Scientist: The target is dihydrofolate reductase: MYHSTQVNLIAAVAKNRAIGYQNQLLFHIEADLKRFKALTLHHPIIMGRHTFLSLPHGPLPQRRNIVLSQTVPAFDGCEVATSLEAALQLCAHAPEVFIIGGASVYQQAMPFADKLYLTEVDVTSKQADAFFPPFTDWVLTNHEHFPKTSTLPTFSFNIYEK

The starting binder is a nanobody of 124 residues: QVQLQESGGGLVQPGGSLRLSCAASGFTFGDHMMSWVRQAPGEGREWVSGINAAGGITDYADSVKGRFTIARDNVKNTLYLLMDSLKSDDTAVYYCAKHPAWGIYADGRILDSWGQGTQVTVSS

Backbone model:
């Protein structure tokens, strides 16, 4: 919670809480993209500069896109904040906000977080160098399992609350 | 199999310009964020510049901002780095680097493949 705004973290993670890894199974999971859209649509989204750079077509439509940057004052179609707390202050009148990455932004947001929307993918990353924060004290309140297919590993949509 | 082939390096005087190219194959080039990374002798790798999959968003390390321009041609599967106002500090091996396929939650700093590199030497 930040003042009266619910703070949600949304991520896809491999085993070991890896959120980026080499030469493997970063998937286009259509069900996850639909879930991400359904959860985030019409809510502010907060992201780091490198996560913004990874968006293939720029800002996500129908959402306030807030990008954390200390050095670039503007990105087209976005609001820019110099810190996470400044970004959260920009969202003070919104009922919810979604933190969409990357690793540093997730880490900074954990003290404020109310819900973790995690897509947990059953793969092990051997060379990941970016990780979602530990969440061992969080309570799983919703679980939806998806079995392995010819094109996708086993994964689950999980919601964690404190 | 992923292949990244850099070219266009060479010896240049301070204040000079070079244009690096990277030919990509073995993956759907237009689905991936791409970067240039450099490594000077005895140092770690330094991220130089990145460009999103569609090519509309670019970013630069502070050390090269205003001097270097990243671009891509998704028809020719080629990544470019235009380097202007070169300094001796820009001397390094320059690598074309591929990021993992886009996932909404991916950390944009994760590299999964890079080429053999091309040497850039700035010397008076």
């Amino acid at each position: 919670m930040y003042h009266s705004t619910q703070v949600n973290l949304i991520a896809a993670v491999a085993k070991n809480r890896a959120i980026g890894y080499q030469n493997q199974l970063l998937f286009h999971i259509e069900a996850d993209l639909k879930r991400f859209k359904a959860l985030t649509l019409h809510h502010p989204i907060i992201m780091g500069r490198h996560t913004f750079l990874s968006l293939p077509h720029g800002p996500l439509p129908q959402r306030r896109n807030i990008v954390l940057s200390q050095t670039v004052p503007a990105f087209d179609g976005c609001e820019v904040a110099t810190s996470l707390e400044a970004a959260l202050q920009l969202c003070a009148h919104a009922p919810e906000v979604f933190i969409i990455g990357g690793a540093s932004v997730y880490q900074q947001a954990m003290p404020f977080a109310d819900k973790l929307y995690l897509t947990e993918v059953d793969v092990t990353s051997k060379q990941a160098d970016a990780f979602f924060p530990p969440f061992t004290d969080w309570v799983l309140t919703n679980h939806e399992h998806f079995p392995k297919t010819s094109t996708l590993p086993t994964f689950s949509f999980n919601i964690y609350e404190k | 199999q992923v292949q990244l082939q850099e070219s266009g390096g060479g010896l240049v005087q301070p204040g000079g310009s070079l244009r690096l190219s990277c030919a990509a194959s073995g993956f759907t080039f237009g689905d991936h964020m791409m970067s240039w990374v450099r490594q000077a002798p005895g140092e770690g790798r330094e991220w130089v510049s990145g460009i999103n999959a569609a090519g509309g968003i670019t970013d630069y390390a502070d050390s090269v901002k205003g001097r270097f321009t990243i671009a891509r041609d998704n028809v020719k599967n080629t990544l470019y780095l235009l380097m202007d106002s070169l300094k001796s500090d820009d001397t390094a091996v320059y690598y074309c680097a591929k990021h993992p396929a886009w996932g909404i939650y991916a950390d944009g700093r994760i590299l999964d493949s890079w080429g053999q590199g091309t040497q850039v030497t700035v010397s008076s």

How does it sit on the target?

Colleague: The structures and binding effects here all come from computation rather than measurement. Numbering runs sequentially along each chain, with no antibody scheme. In CDR2, the binder's N52, A53, A54 and I57 lie along target residues F52 to G58, where a helix runs into a loop, and binder D59 forms a salt bridge with target R49. CDR1's M33 rests on the same helix. In CDR3, I104 and Y105 reach a largely nonpolar patch including target I10, A11, L33 and F36, while W102 meets target P56.

Scientist: Would A101R make the binder better?

Colleague: Probably, yes. In CDR3, alanine only grazes target L26, whereas the longer arginine lies against target H28 and hydrogen-bonds to it. Binder W102 also gains a hydrogen bond to target S54, and I104 meets target D32, although P100 leaves target L26. The benefit may therefore be spread across the loop. This mutant becomes the parent, the design that further mutations build on.

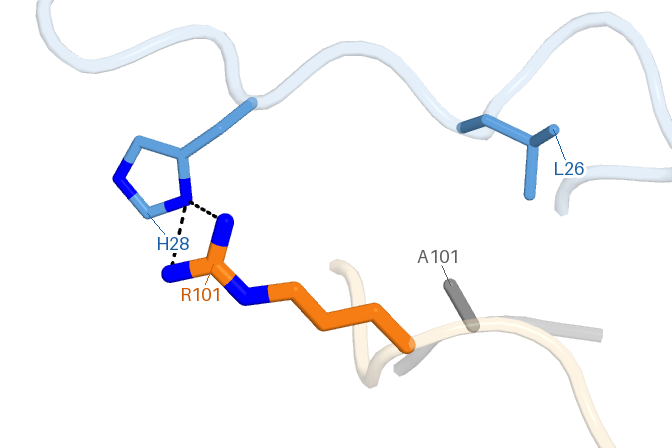
A101R near target L26 and H28, with the old side chain gray, the new one orange and target residues blue. These views use one predicted model apiece and draw its polar contacts as dashes; the text counts only contacts that most of the models share.

Scientist: Is the mutant with I51V and N52M a stronger binder than the parent?

Colleague: No, it is predicted to be far weaker. In the parent's CDR2, I51 brushes target L53 and N52 hydrogen-bonds to the backbone of target L55. Methionine lacks the amide for that bond, but the mutant has no reliable pose, and neither mutation can be blamed alone.

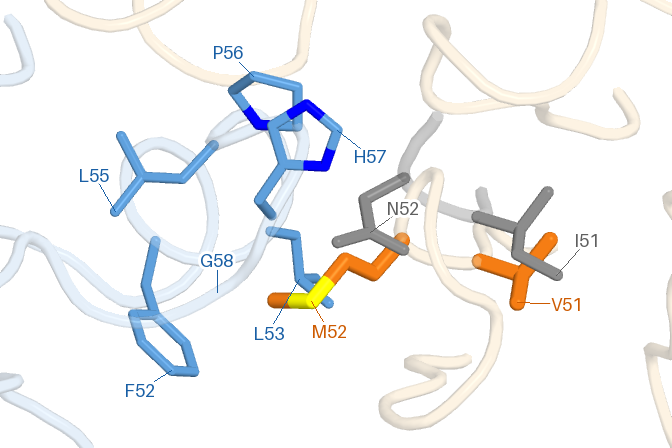
I51V and N52M beside target F52, L53 and L55 to G58.

Scientist: Is the mutant with N52R and R101F worse at binding than the parent?

Colleague: Yes, far worse by prediction. It replaces both the asparagine bonded to target L55 and the arginine bonded to target H28. Either loss could matter, and its placement is too uncertain to show what the new side chains do. The parent stays.

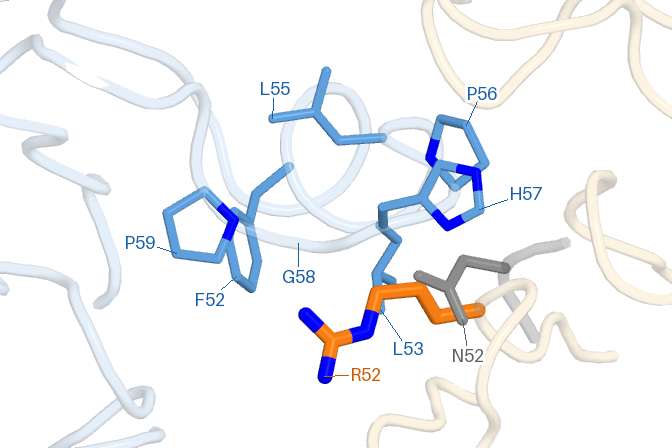
N52R beside target F52, L53 and L55 to P59.

Scientist: Is I110Q likely to hurt the interaction?

Colleague: No, it probably stays the same. In CDR3, isoleucine rests on target G20 and Q22, while glutamine settles on Y21 of the same loop. Binder A54 gains contact with target H57, and R101 loses its hydrogen bond to target H28. The position seems to tolerate a polar side chain, but the parent keeps isoleucine.

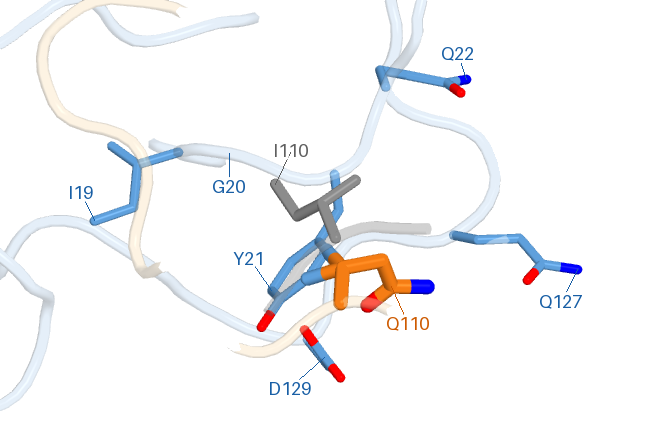
I110Q near target I19 to Q22, Q127 and D129.

Scientist: Would R109Y improve the binder?

Colleague: Probably not; it looks worse. This CDR3 arginine lies against target H50, whereas tyrosine only skims target D129. Binder W102 loses its hold on target S54, and I104 leaves target D32. A new backbone hydrogen bond from binder G103 to target S54 apparently cannot compensate, so R109 stays.

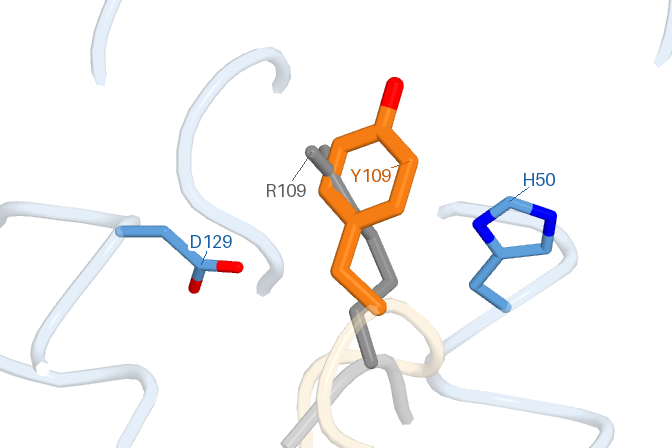
R109Y with target H50 and D129.

Scientist: Does the A53L mutant bind more strongly than the parent?

Colleague: No, it is expected to be much weaker, and it is dropped. The small CDR2 alanine sits against target P56. Leucine may be too bulky there, though there is no dependable pose to confirm a clash.

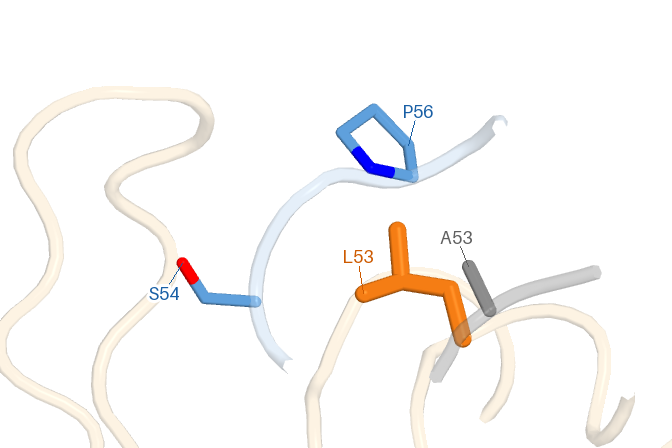
A53L beside target S54 and P56.

Scientist: Is the G56N mutant worse at binding than the parent?

Colleague: No, it is predicted to be better. Glycine makes no lasting contact from this CDR2 position, while asparagine hydrogen-bonds to the backbone of target H57, and neighbouring I57 gains contact with target F75. A firmer CDR2 plausibly outweighs binder R101 losing its contacts with target H28. G56N joins A101R in the parent.

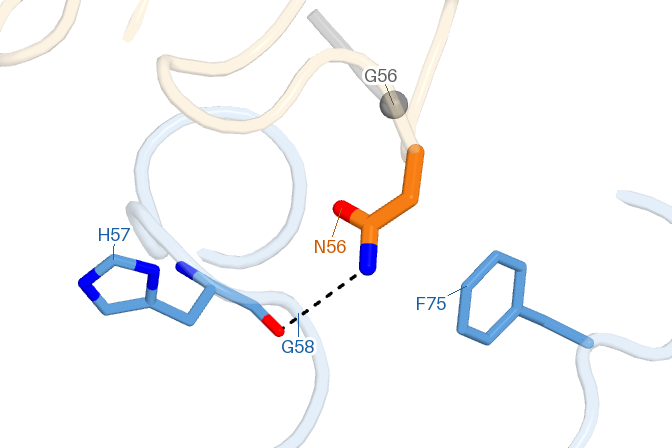
G56N with target H57, G58 and F75.

Scientist: Are G103T and Y105G together likely to hurt the interaction?

Colleague: No, they should actually help. In CDR3, G103 has no stable contact, and threonine only brushes target L25 and F27. Y105 rests on target A12, while the glycine replacing it makes a backbone-to-backbone hydrogen bond with target I100. Binder W102 now reaches target F36, and I104 reaches target I10 and A11. Removing the ring may let the loop settle closer, but the pair shares the credit. Both carry forward.

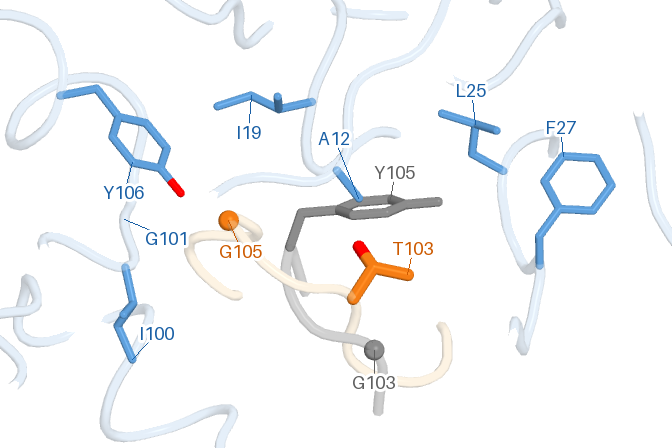
G103T and Y105G among target residues including A12, L25, F27 and I100.

Scientist: Would N52Y make the binder better?

Colleague: Probably not; it looks far worse, and the mutant cannot be placed with confidence. Asparagine's short amide bonds to the backbone of target L55, and a large aromatic ring presumably cannot reproduce that fit. The parent keeps N52.

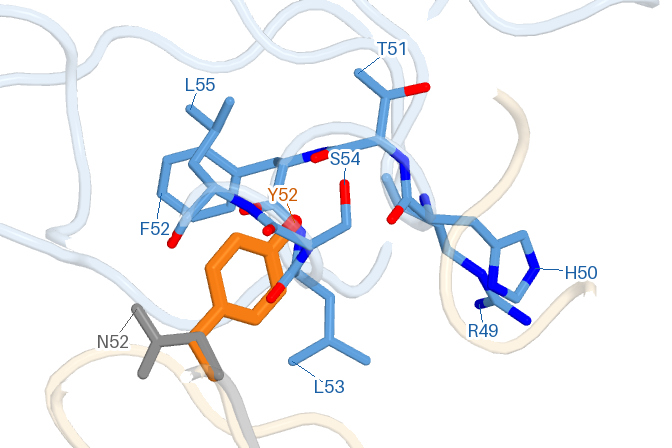
N52Y laid onto the parent's pose, with target R49 to L55.

Scientist: Is the T103S mutant a stronger binder than the parent?

Colleague: No, they are computed to be equivalent. Threonine lightly touches target L25 and F27, and serine just as lightly touches target G20. The extra methyl group seems to matter little, and the parent is unchanged.

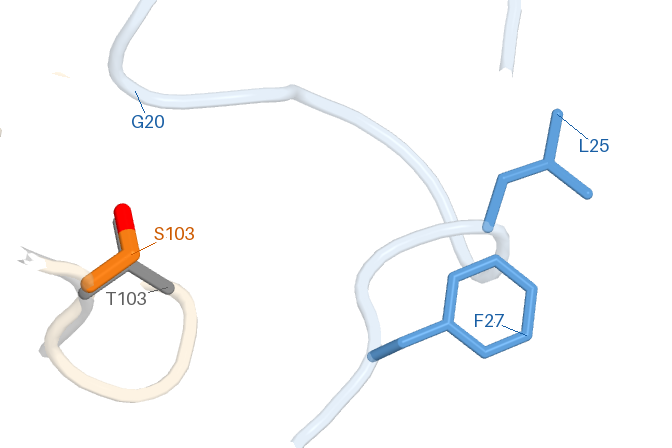
T103S near target G20, L25 and F27.

Scientist: Does the W102L mutant bind worse than the parent?

Colleague: Yes, worse as modelled. This CDR3 tryptophan spans target F36, S54, L55 and P56, and hydrogen-bonds to S54. Leucine retains only P56, and binder I104 loses target D32. Hydrophobic character alone seems no substitute for the broad ring and its hydrogen bond, so W102 stays.

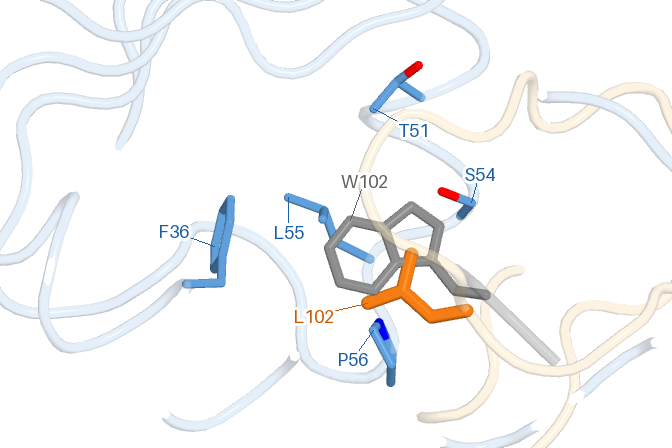
W102L with target F36, T51 and S54 to P56.

Scientist: Are N56F and I57Q together likely to hurt the interaction?

Colleague: Yes, they likely hurt it badly. Phenylalanine gives up N56's bond to the backbone of target H57 and finds no lasting partner. Glutamine keeps I57's contacts with target F52 and G58 and adds a hydrogen bond to the F52 backbone, but loses target L53 and F75. Binder D59 gains packing against target R49. The lost bond, the lost nonpolar contact or both could be responsible, and neither mutation is kept.

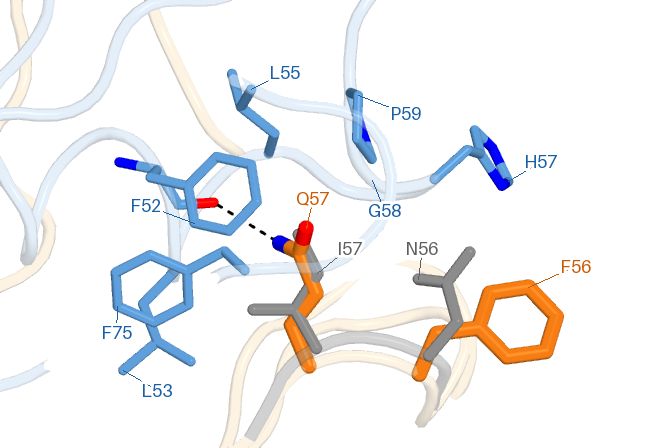
N56F and I57Q among target residues including F52, L53, H57, G58 and F75.

Scientist: Would N52S improve the binder?

Colleague: Probably not; it looks worse. Serine is polar but apparently too short to keep the bond to the target's L55 backbone, and merely grazes L53 and L55. The hydrogen bonds from binder N56 to target H57 and from binder W102 to target S54 also disappear, suggesting that N52 helps seat both loops. It stays.

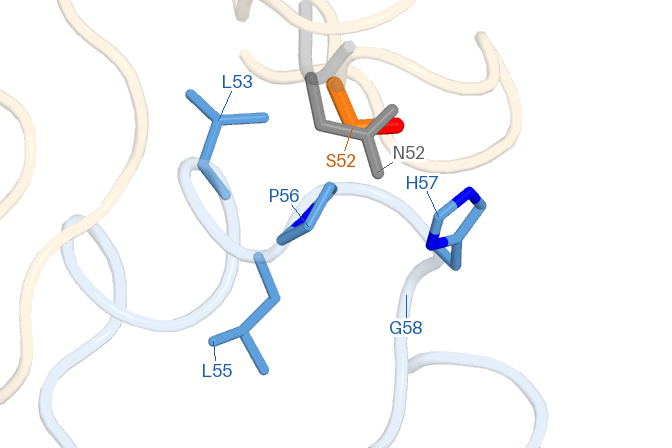
N52S beside target L53 and L55 to G58.

Scientist: Is the W102V mutant a stronger binder than the parent?

Colleague: No, it is predicted to be weaker. Valine loses tryptophan's contacts with target F36 and S54 to P56, and hardly reaches target L25. Binder P100 leaves target L26, and I104 leaves target I10 and A11, although R101 regains its bond to target H28. Like leucine, valine seems too small, and it is dropped.

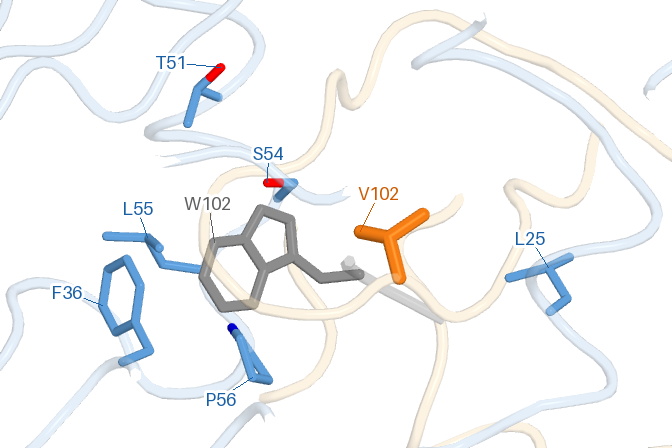
W102V with target L25, F36, T51 and S54 to P56.

Scientist: Is the mutant with N52R alone worse at binding than the parent?

Colleague: Yes, it is expected to be far worse. Arginine keeps a hydrogen bond to the target's L55 backbone, adds one to its F52 backbone, and lies along its F52 and L55 to G58. Binder W47 also meets target H50. However, binder N56 loses its bond to target H57, and I57 loses target F52 and G58. Arginine may make its contacts by displacing its neighbours, so the parent stands.

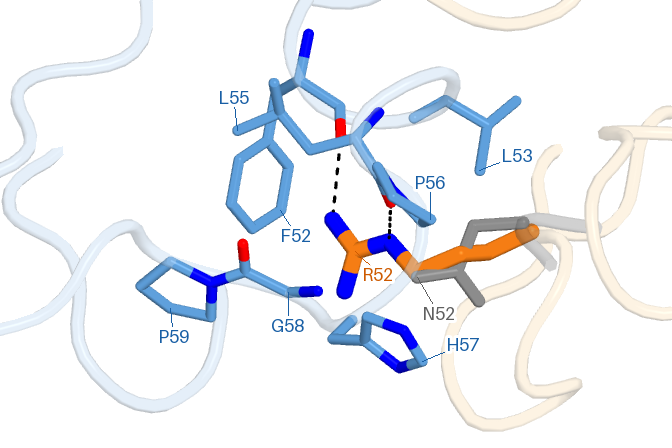
N52R with target F52, L53 and L55 to P59.

Scientist: Is N56R likely to hurt the interaction?

Colleague: No, it probably stays the same. Arginine bonds to the backbone of target H57 as asparagine does, which suggests that the bond matters more than side-chain length here. Binder P100 loses target L26 and I110 loses target Y21, at no evident cost. The parent keeps N56.

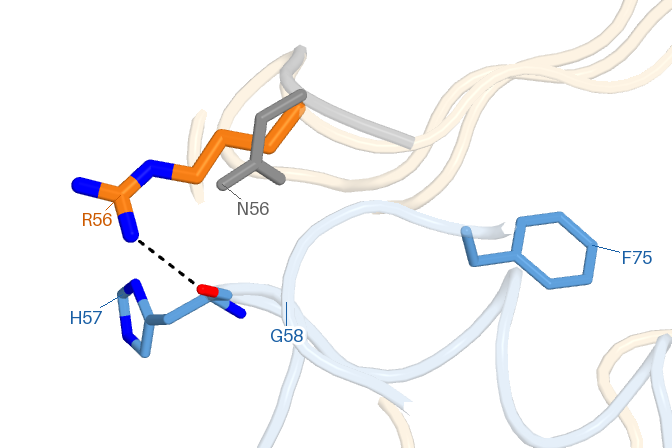
N56R with target H57, G58 and F75.

Scientist: Would I110W make the binder better?

Colleague: Probably not; it looks unchanged. Isoleucine now lies on target G20, Y21 and Q22. Tryptophan keeps G20 and Y21 and hydrogen-bonds to target D129, while binder P100 leaves target L26. The gains and losses may cancel, and I110 stays.

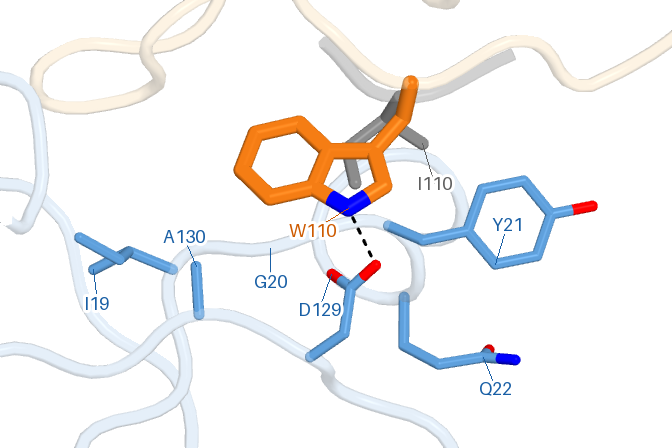
I110W near target I19 to Q22, D129 and A130.

Scientist: Which design ranks highest overall?

Colleague: The one carrying A101R, G56N, G103T and Y105G, which has a confidently modelled interface and is predicted to bind far better than the start. Its sequence is: QVQLQESGGGLVQPGGSLRLSCAASGFTFGDHMMSWVRQAPGEGREWVSGINAAGNITDYADSVKGRFTIARDNVKNTLYLLMDSLKSDDTAVYYCAKHPRWTIGADGRILDSWGQGTQVTVSS

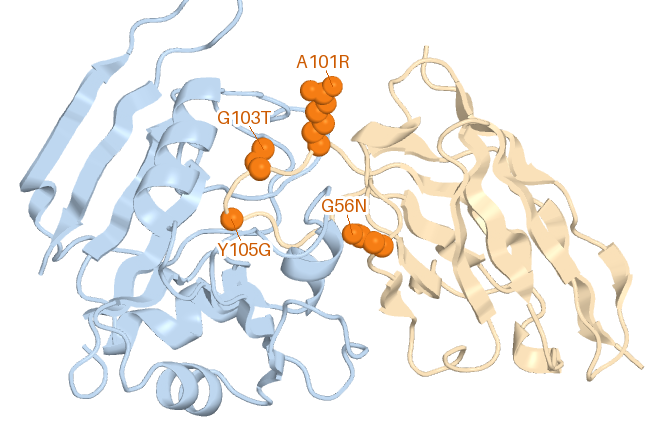
The whole final complex, with the target pale blue, the binder pale orange and the side chains that differ from the start as orange spheres.

Scientist: What does this target want from a binder?

Colleague: The predictions favor a CDR2 fitted closely to target F52 to G58. That means asparagine at binder position 52, a small alanine at 53, and a hydrogen-bonding side chain such as asparagine or arginine at 56. Nonpolar I57 also looks well suited, though no mutant isolates its role.

In CDR3, they favor tryptophan at 102, spanning target F36 and S54 to P56, and arginine at 109 against target H50. They also favor threonine or serine at 103 together with glycine at 105, with I104 nestled against target I10, A11 and F36. Arginine at 101 is predicted to help when introduced, although its contact with target H28 is absent from the best design. Position 110 accepts isoleucine, glutamine or tryptophan about equally.

The changes to avoid in the binder are a bulkier or shorter residue at 52, leucine at 53, smaller aliphatic residues at 102, tyrosine at 109, and N56F combined with I57Q. Extra contacts from one side chain can be a poor trade when its neighbours lose theirs.